The target was a CorA-like domain protein from Streptococcus.

Target sequence: MYYQLLKKLTTSSFDQVLTDASPFVAVLQPSEWLEKKEAFNIPIDMEFRIDSASSTKAEVNSDALTGTFKIPNRKDLLGPAIDFSFVLTDRGIIFIDQHDHASDLMASIEKSKKWKTPSLERFLYDFLETIIKDDLSLL

Starting minibinder: GITYEATFDPNKSPEEQIKDVEKEKQKVLNQIEEERKKGPGSISETFINRLLYLIDVVLLFLKSLQ

A model of the two together, with the target as the first chain:
Amino acid sequence: MYYQLLKKLTTSSFDQVLTDASPFVAVLQPSEWLEKKEAFNIPIDMEFRIDSASSTKAEVNSDALTGTFKIPNRKDLLGPAIDFSFVLTDRGIIFIDQHDHASDLMASIEKSKKWKTPSLERFLYDFLETIIKDDLSLL
Amino acid sequence: GITYEATFDPNKSPEEQIKDVEKEKQKVLNQIEEERKKGPGSISETFINRLLYLIDVVLLFLKSLQ
């Protein structure tokens, strides 16, 4: 699924996010990421992994923040973690979302958030705030 | 580059997990300082701030479990 950061999170297309100057959000399955990653012209080849230990990993390179976000599920602390991988650049953020956790968060943000001055930073704030405020119960 | 890793171990108390994340945050701060010694423009402050924000969100999440 593809979005542009306009006055709200707005459904878009692969071709439109590559050609439009607006910051974008992409939510891809791992196989979609492998197929499409070269089109984003990102200098980092990120290996997507889910391991048996609960961990959040991140790495800063000169032009990107990449990693895996992994947190306990507030509704089931002993159950499967809420997880996704991400590639964040100046142009946008790509979620690699094997378990549809980021996809469900995008649906929530699309319904409830509006921005007078859209930016990646305002999107990141609202995305992470949604995680903290237990809005994951909509999953 | 600068790397961060924190484990969310359900067998640890939230207090213990917060201490682990704070320790990993200090390692990140040390890496930032080492990268700055390599000269101007060696690191992107925008992406450094995004990483530090991610870590602070992890801390807020853990504190909310207490």
């Amino acid at each position: 699924m593809y979005y542009q950061l306009l006055k709200k999170l707005t459904t878009s297309s692969f071709d439109q996010v590559l050609t439009d100057a607006s910051p974008f959000v992409a939510v891809l399955q791992p196989s979609e990421w492998l197929e499409k990653k070269e089109a984003f012209n990102i200098p980092i080849d990120m290996e997507f992994r889910i391991d048996s230990a609960s961990s959040t990993k991140a790495e800063v390179n000169s032009d990107a923040l990449t990693g895996t976000f992994k947190i306990p599920n507030r509704k089931d602390l002993l159950g499967p973690a809420i997880d996704f991988s991400f590639v964040l650049t100046d142009r946008g953020i790509i979620f690699i979302d094997q378990h549809d956790h980021a996809s469900d968060l995008m649906a929530s943000i699309e319904k409830s958030k509006k921005w007078k001055t859209p930016s990646l930073e305002r999107f990141l704030y609202d995305f992470l705030e949604t995680i903290i405020k237990d809005d994951l119960s909509l999953l | 580059g600068i790397t961060y890793e924190a484990t969310f171990d359900p067998n640890k108390s939230p207090e213990e997990q917060i201490k682990d994340v704070e320790k990993e945050k200090q390692k990140v701060l040390n890496q930032i300082e080492e990268e700055r010694k390599k000269g101007p423009g060696s690191i992107s402050e925008t992406f450094i701030n995004r990483l530090l924000y991610l870590i602070d969100v992890v801390l807020l999440f853990l504190k909310s479990l207490q």

All structures and changes in binding described here came from a computational model that assessed predicted interfaces, and none was measured.

## Candidate 1: T7S

T7S, in the binder's first strand, left predicted binding about the same. Threonine had rested against target S54, whereas serine only grazed S54 and S55, and binder E5 gained contact with target S55. The threonine methyl group seemed to matter little, and the starting design remained the incumbent.

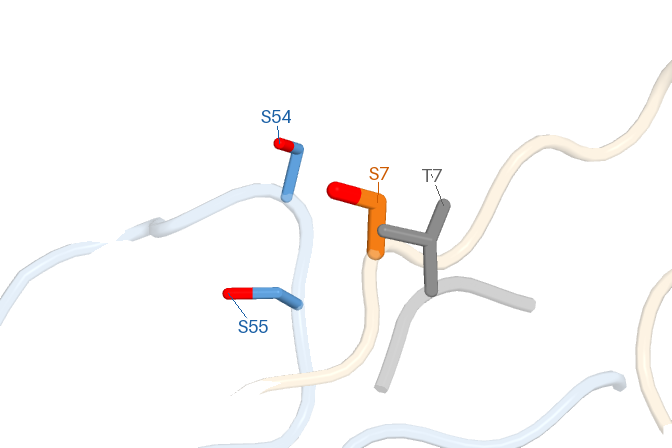
T7S beside target S54 and S55, with the old side chain in gray, the new one in orange and target residues in blue. Here and below, any dashes link polar atoms that lie close in one sampled model; the text counts only contacts that most of the models share.

## Candidate 2: Y4F

With Y4F, in the same strand, predicted binding was far stronger, and this candidate became the incumbent. Phenylalanine kept the backbone hydrogen bond to target A58 but lost tyrosine's contact with target T56, while binder E5 reached target S55. These contacts did not explain so large a gain. Possibly the tyrosine hydroxyl had been costly to bury without a good polar partner.

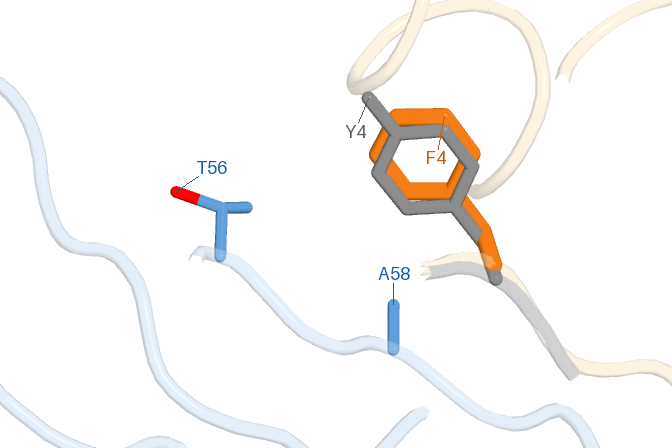
Y4F with target T56 and A58.

## Candidate 3: T3L

Changing the neighboring strand residue, T3L, made no real difference to the ranking and was not kept. Both side chains lay against target E59, suggesting that this contact did not depend on threonine's hydroxyl.

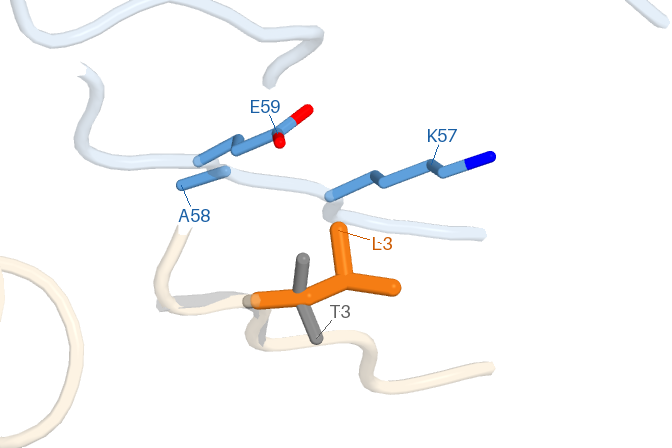
T3L alongside target K57, A58 and E59.

## Candidate 4: R50K

R50K, in the binder's second helix, ranked worse and was dropped. Arginine had formed salt bridges with target D90 and E121 while touching L88 and L124. Lysine retained all but the D90 bridge. One reading was that a long, charged side chain beside these leucines carried a cost, which lysine offset less well than arginine with its broader charged group.

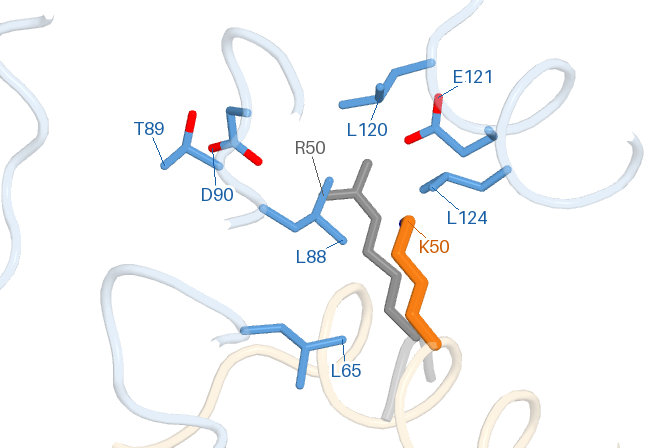
R50K among target L88, D90, E121 and L124.

## Candidate 5: I48V

The second-helix change I48V came out level in the prediction, so the incumbent stayed. Isoleucine had leaned on target V60, which the shorter valine scarcely reached. That hydrophobic contact appeared dispensable.

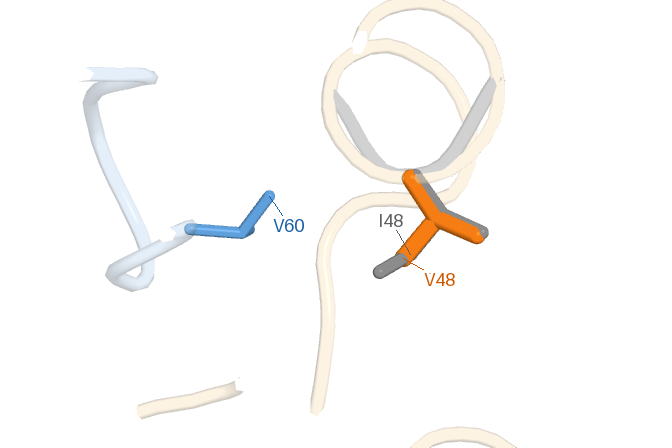
I48V next to target V60.

## Candidate 6: L51M

L51M, a turn farther along the helix, was predicted to bind about as well as the incumbent and was not adopted. Methionine preserved leucine's contacts with target V60 and L65 and added A58 and E59, while binder E5 lost target S55. The flexible chain apparently fitted, but touching more residues brought no advantage.

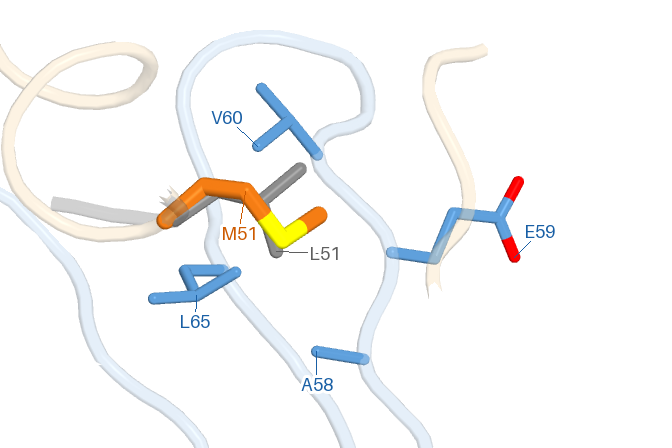
L51M with target A58, E59, V60 and L65.

## Candidate 7: L51W

L51W came out far behind in the prediction and was discarded. Tryptophan still met target V60 and L65, and also A58, but the binder shifted on the target. Binder Y53 lost target Y125 and L128, binder V57 traded target I132 for Y125, and binder F61 picked up I132. The rigid ring was probably too bulky for a site that accepted leucine or methionine, disturbing packing along the helix.

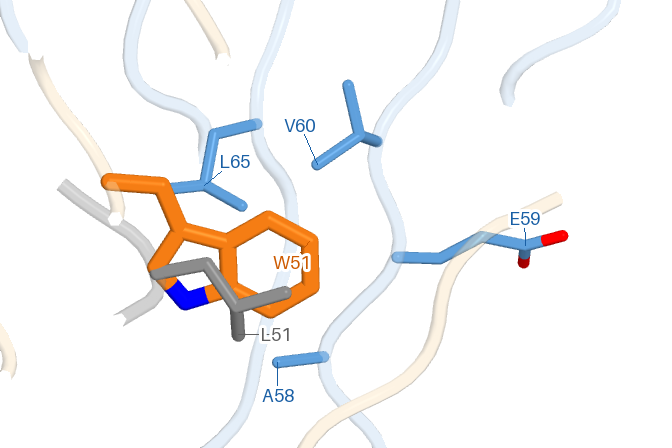
L51W facing target A58, E59, V60 and L65.

## Candidate 8: G1S

At the binder's amino terminus, G1S left the ranking essentially unchanged and was not carried forward. Glycine had hydrogen-bonded to target E59 through its backbone. Serine also bonded to E59 and rested against it, which seemed an even exchange.

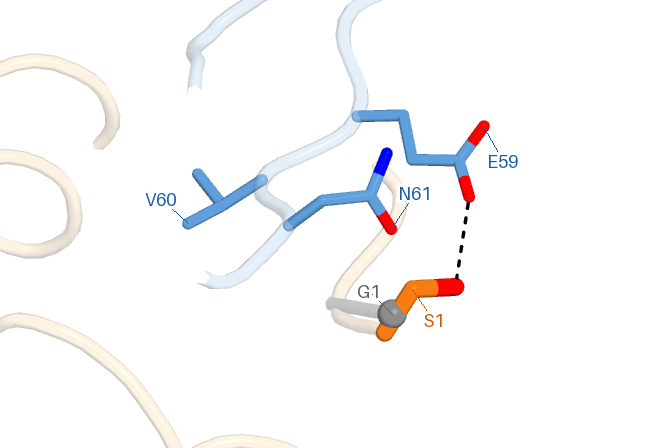
G1S near target E59, V60 and N61.

## Candidate 9: L60P

Predicted binding was weaker with L60P in the second helix, and the incumbent stood. Leucine had sat against target I132, whereas proline hardly met it, although binder L54 gained target F86. The lost hydrophobic packing was a likely cause. Proline also lacks the backbone hydrogen needed for helical hydrogen bonding, so it may have strained the helix.

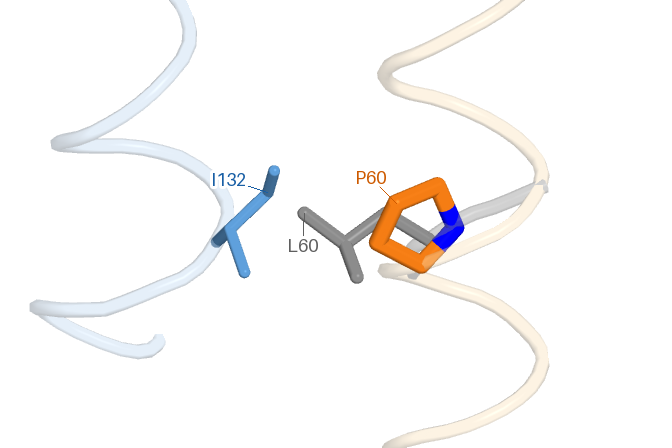
L60P opposite target I132.

## Candidate 10: G1T

The candidate carrying G1T was expected to be a weaker binder and was set aside. Threonine touched target E59 without the hydrogen bond that both glycine and serine had made, and binder I43 gained contact with target V60. Threonine's branched side chain may have prevented the terminus from lining up for that bond.

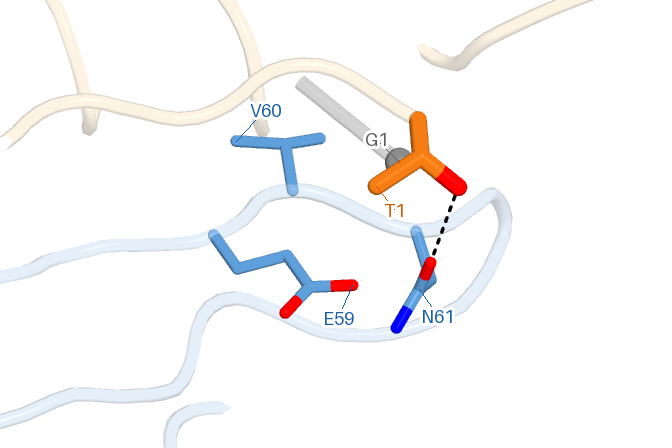
G1T beside target E59, V60 and N61.

## Candidate 11: R50G

R50G ranked better and joined Y4F in the incumbent. Glycine gave up the salt bridges to target D90 and E121 and only brushed L88 and L124. Meanwhile, binder T46, N49 and Y53 all came into contact with target E121, although Y53 lost target L128.

Removing the side chain may have let this part of the helix settle closer and avoided placing a charge beside the leucines. That also fitted R50K, which kept the bulk and charge with less compensation. A salt bridge in a model need not be a net benefit.

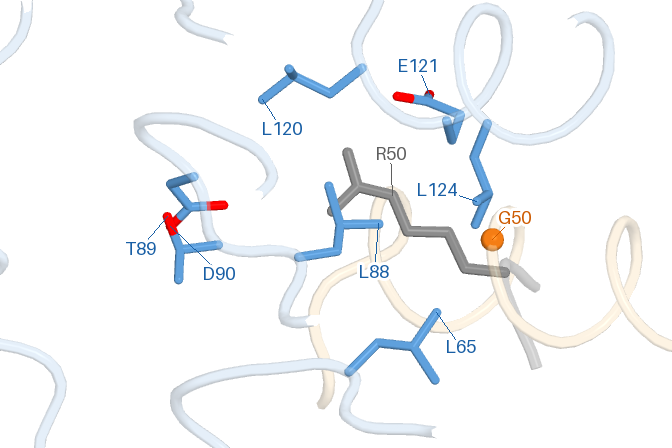
R50G among target L88, D90, E121 and L124.

## Candidate 12: T7N

Back in the first strand, T7N ranked on a par with the new incumbent and was not kept. Threonine by then lay against target S55, while asparagine only skimmed S54 and S55. As with serine, loosening this contact seemed to cost little.

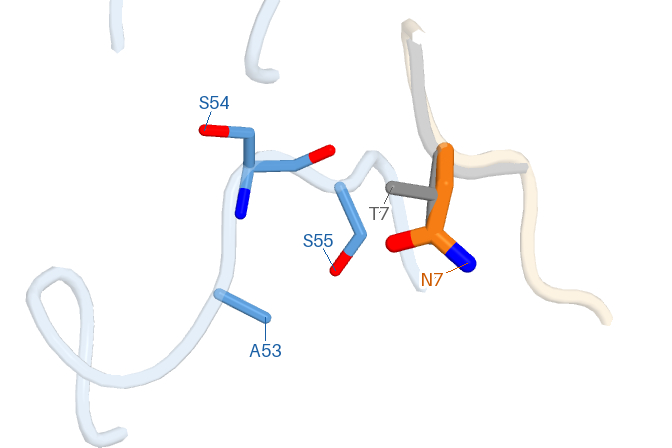
T7N with target A53, S54 and S55.

## Candidate 13: F61Y

F61Y, late in the second helix, had little effect on predicted binding, so phenylalanine stayed. Tyrosine kept the contacts with target I71, P72 and I132, reached R74 and hydrogen-bonded to the P72 backbone. Binder P10 lost target L78. That loss, or the cost of taking the hydroxyl out of water, may have canceled any gain.

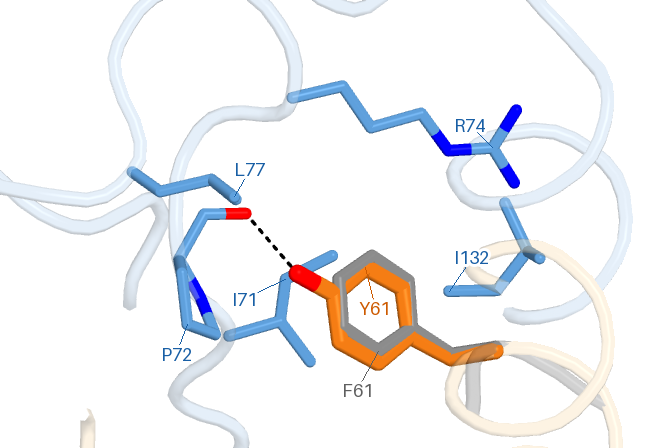
F61Y amid target I71, P72, R74 and I132.

## Candidate 14: S64Y

Near the end of that helix, S64Y came out neither ahead nor behind in the prediction and was not retained. Serine's hydrogen bond to target R74 gave way to tyrosine packing against target I132 and L136. The polar and hydrophobic interactions appeared to be of similar value.

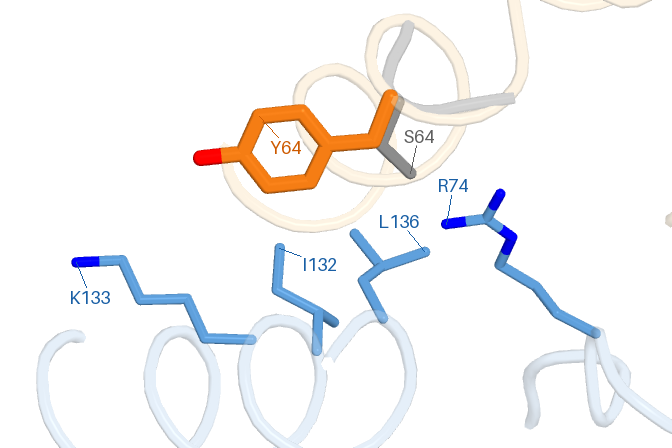
S64Y with target R74, I132 and L136.

## Candidate 15: F47Y

Predicted binding held steady with F47Y, earlier in the helix, and the incumbent was unchanged. Both rings nestled against target V60, D63, A64, L65 and T89. Tyrosine exchanged packing with target L88 and D90 for hydrogen bonds to the D90 side chain and the backbones of D63 and D90. These bonds perhaps only repaid the lost packing and the burial of a polar group.

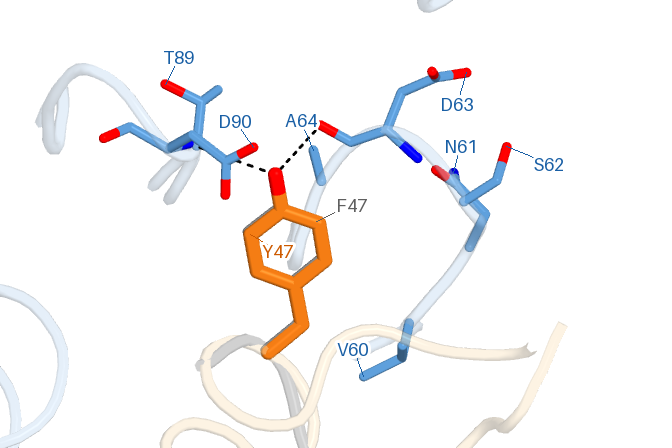
F47Y surrounded by target V60, D63, A64, T89 and D90.

## Candidate 16: D56K

D56K reversed a charge on the second helix and ranked about the same, so it was not adopted. Aspartate had scarcely reached target Y125, whereas the longer lysine lay against it. Neither the charge nor the added contact seemed important here.

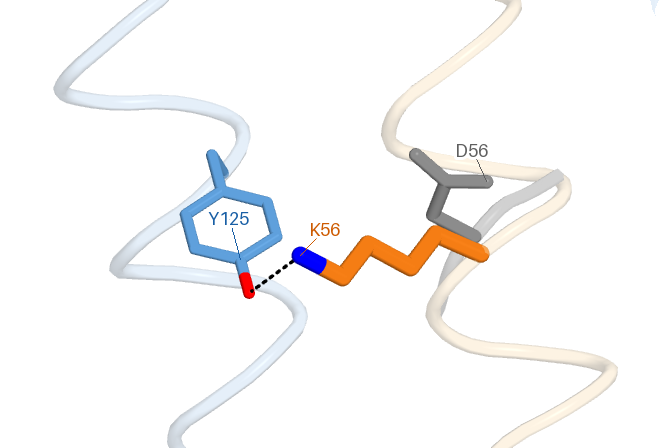
D56K next to target Y125.

## The resulting design

The best design overall was candidate 11, carrying Y4F and R50G, and it was predicted to bind far better than the start.

Final sequence: GITFEATFDPNKSPEEQIKDVEKEKQKVLNQIEEERKKGPGSISETFINGLLYLIDVVLLFLKSLQ

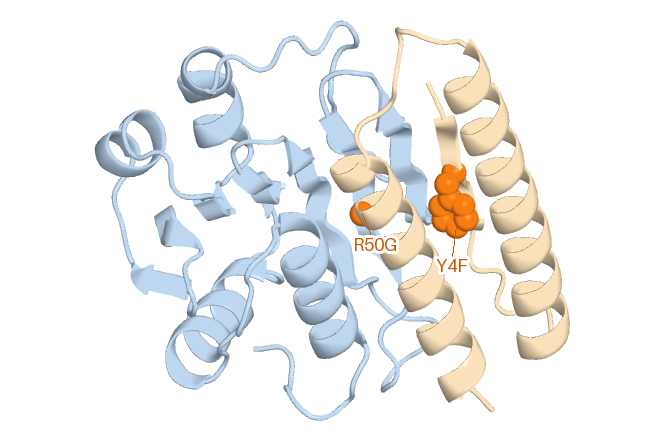
The whole final complex, with the target in pale blue, the binder in pale orange and the changes Y4F and R50G marked by orange spheres.

The confidently predicted interface rested on a strand and a helix. Binder I2, F4 and A6 paired through their backbones with target V60, A58 and T56. The predictions strongly favored phenylalanine over tyrosine at binder position 4, tolerated the changes tried at 3 and 7, and preferred glycine or serine to threonine at 1.

Along the binder's helix, they favored glycine at 50, accepted either phenylalanine or tyrosine at 47, and accepted leucine or methionine at 51, against target V60 and L65. Hydrophobic binder residues L54, V57, L60 and F61 covered a target surface including F69, I71, P72, L128 and I132, although 54 and 57 were never varied. The predictions argued against lysine at 50, tryptophan's bulk at 51 and proline at 60, and gave no clear reward for adding hydroxyls to the rings at 47 or 61.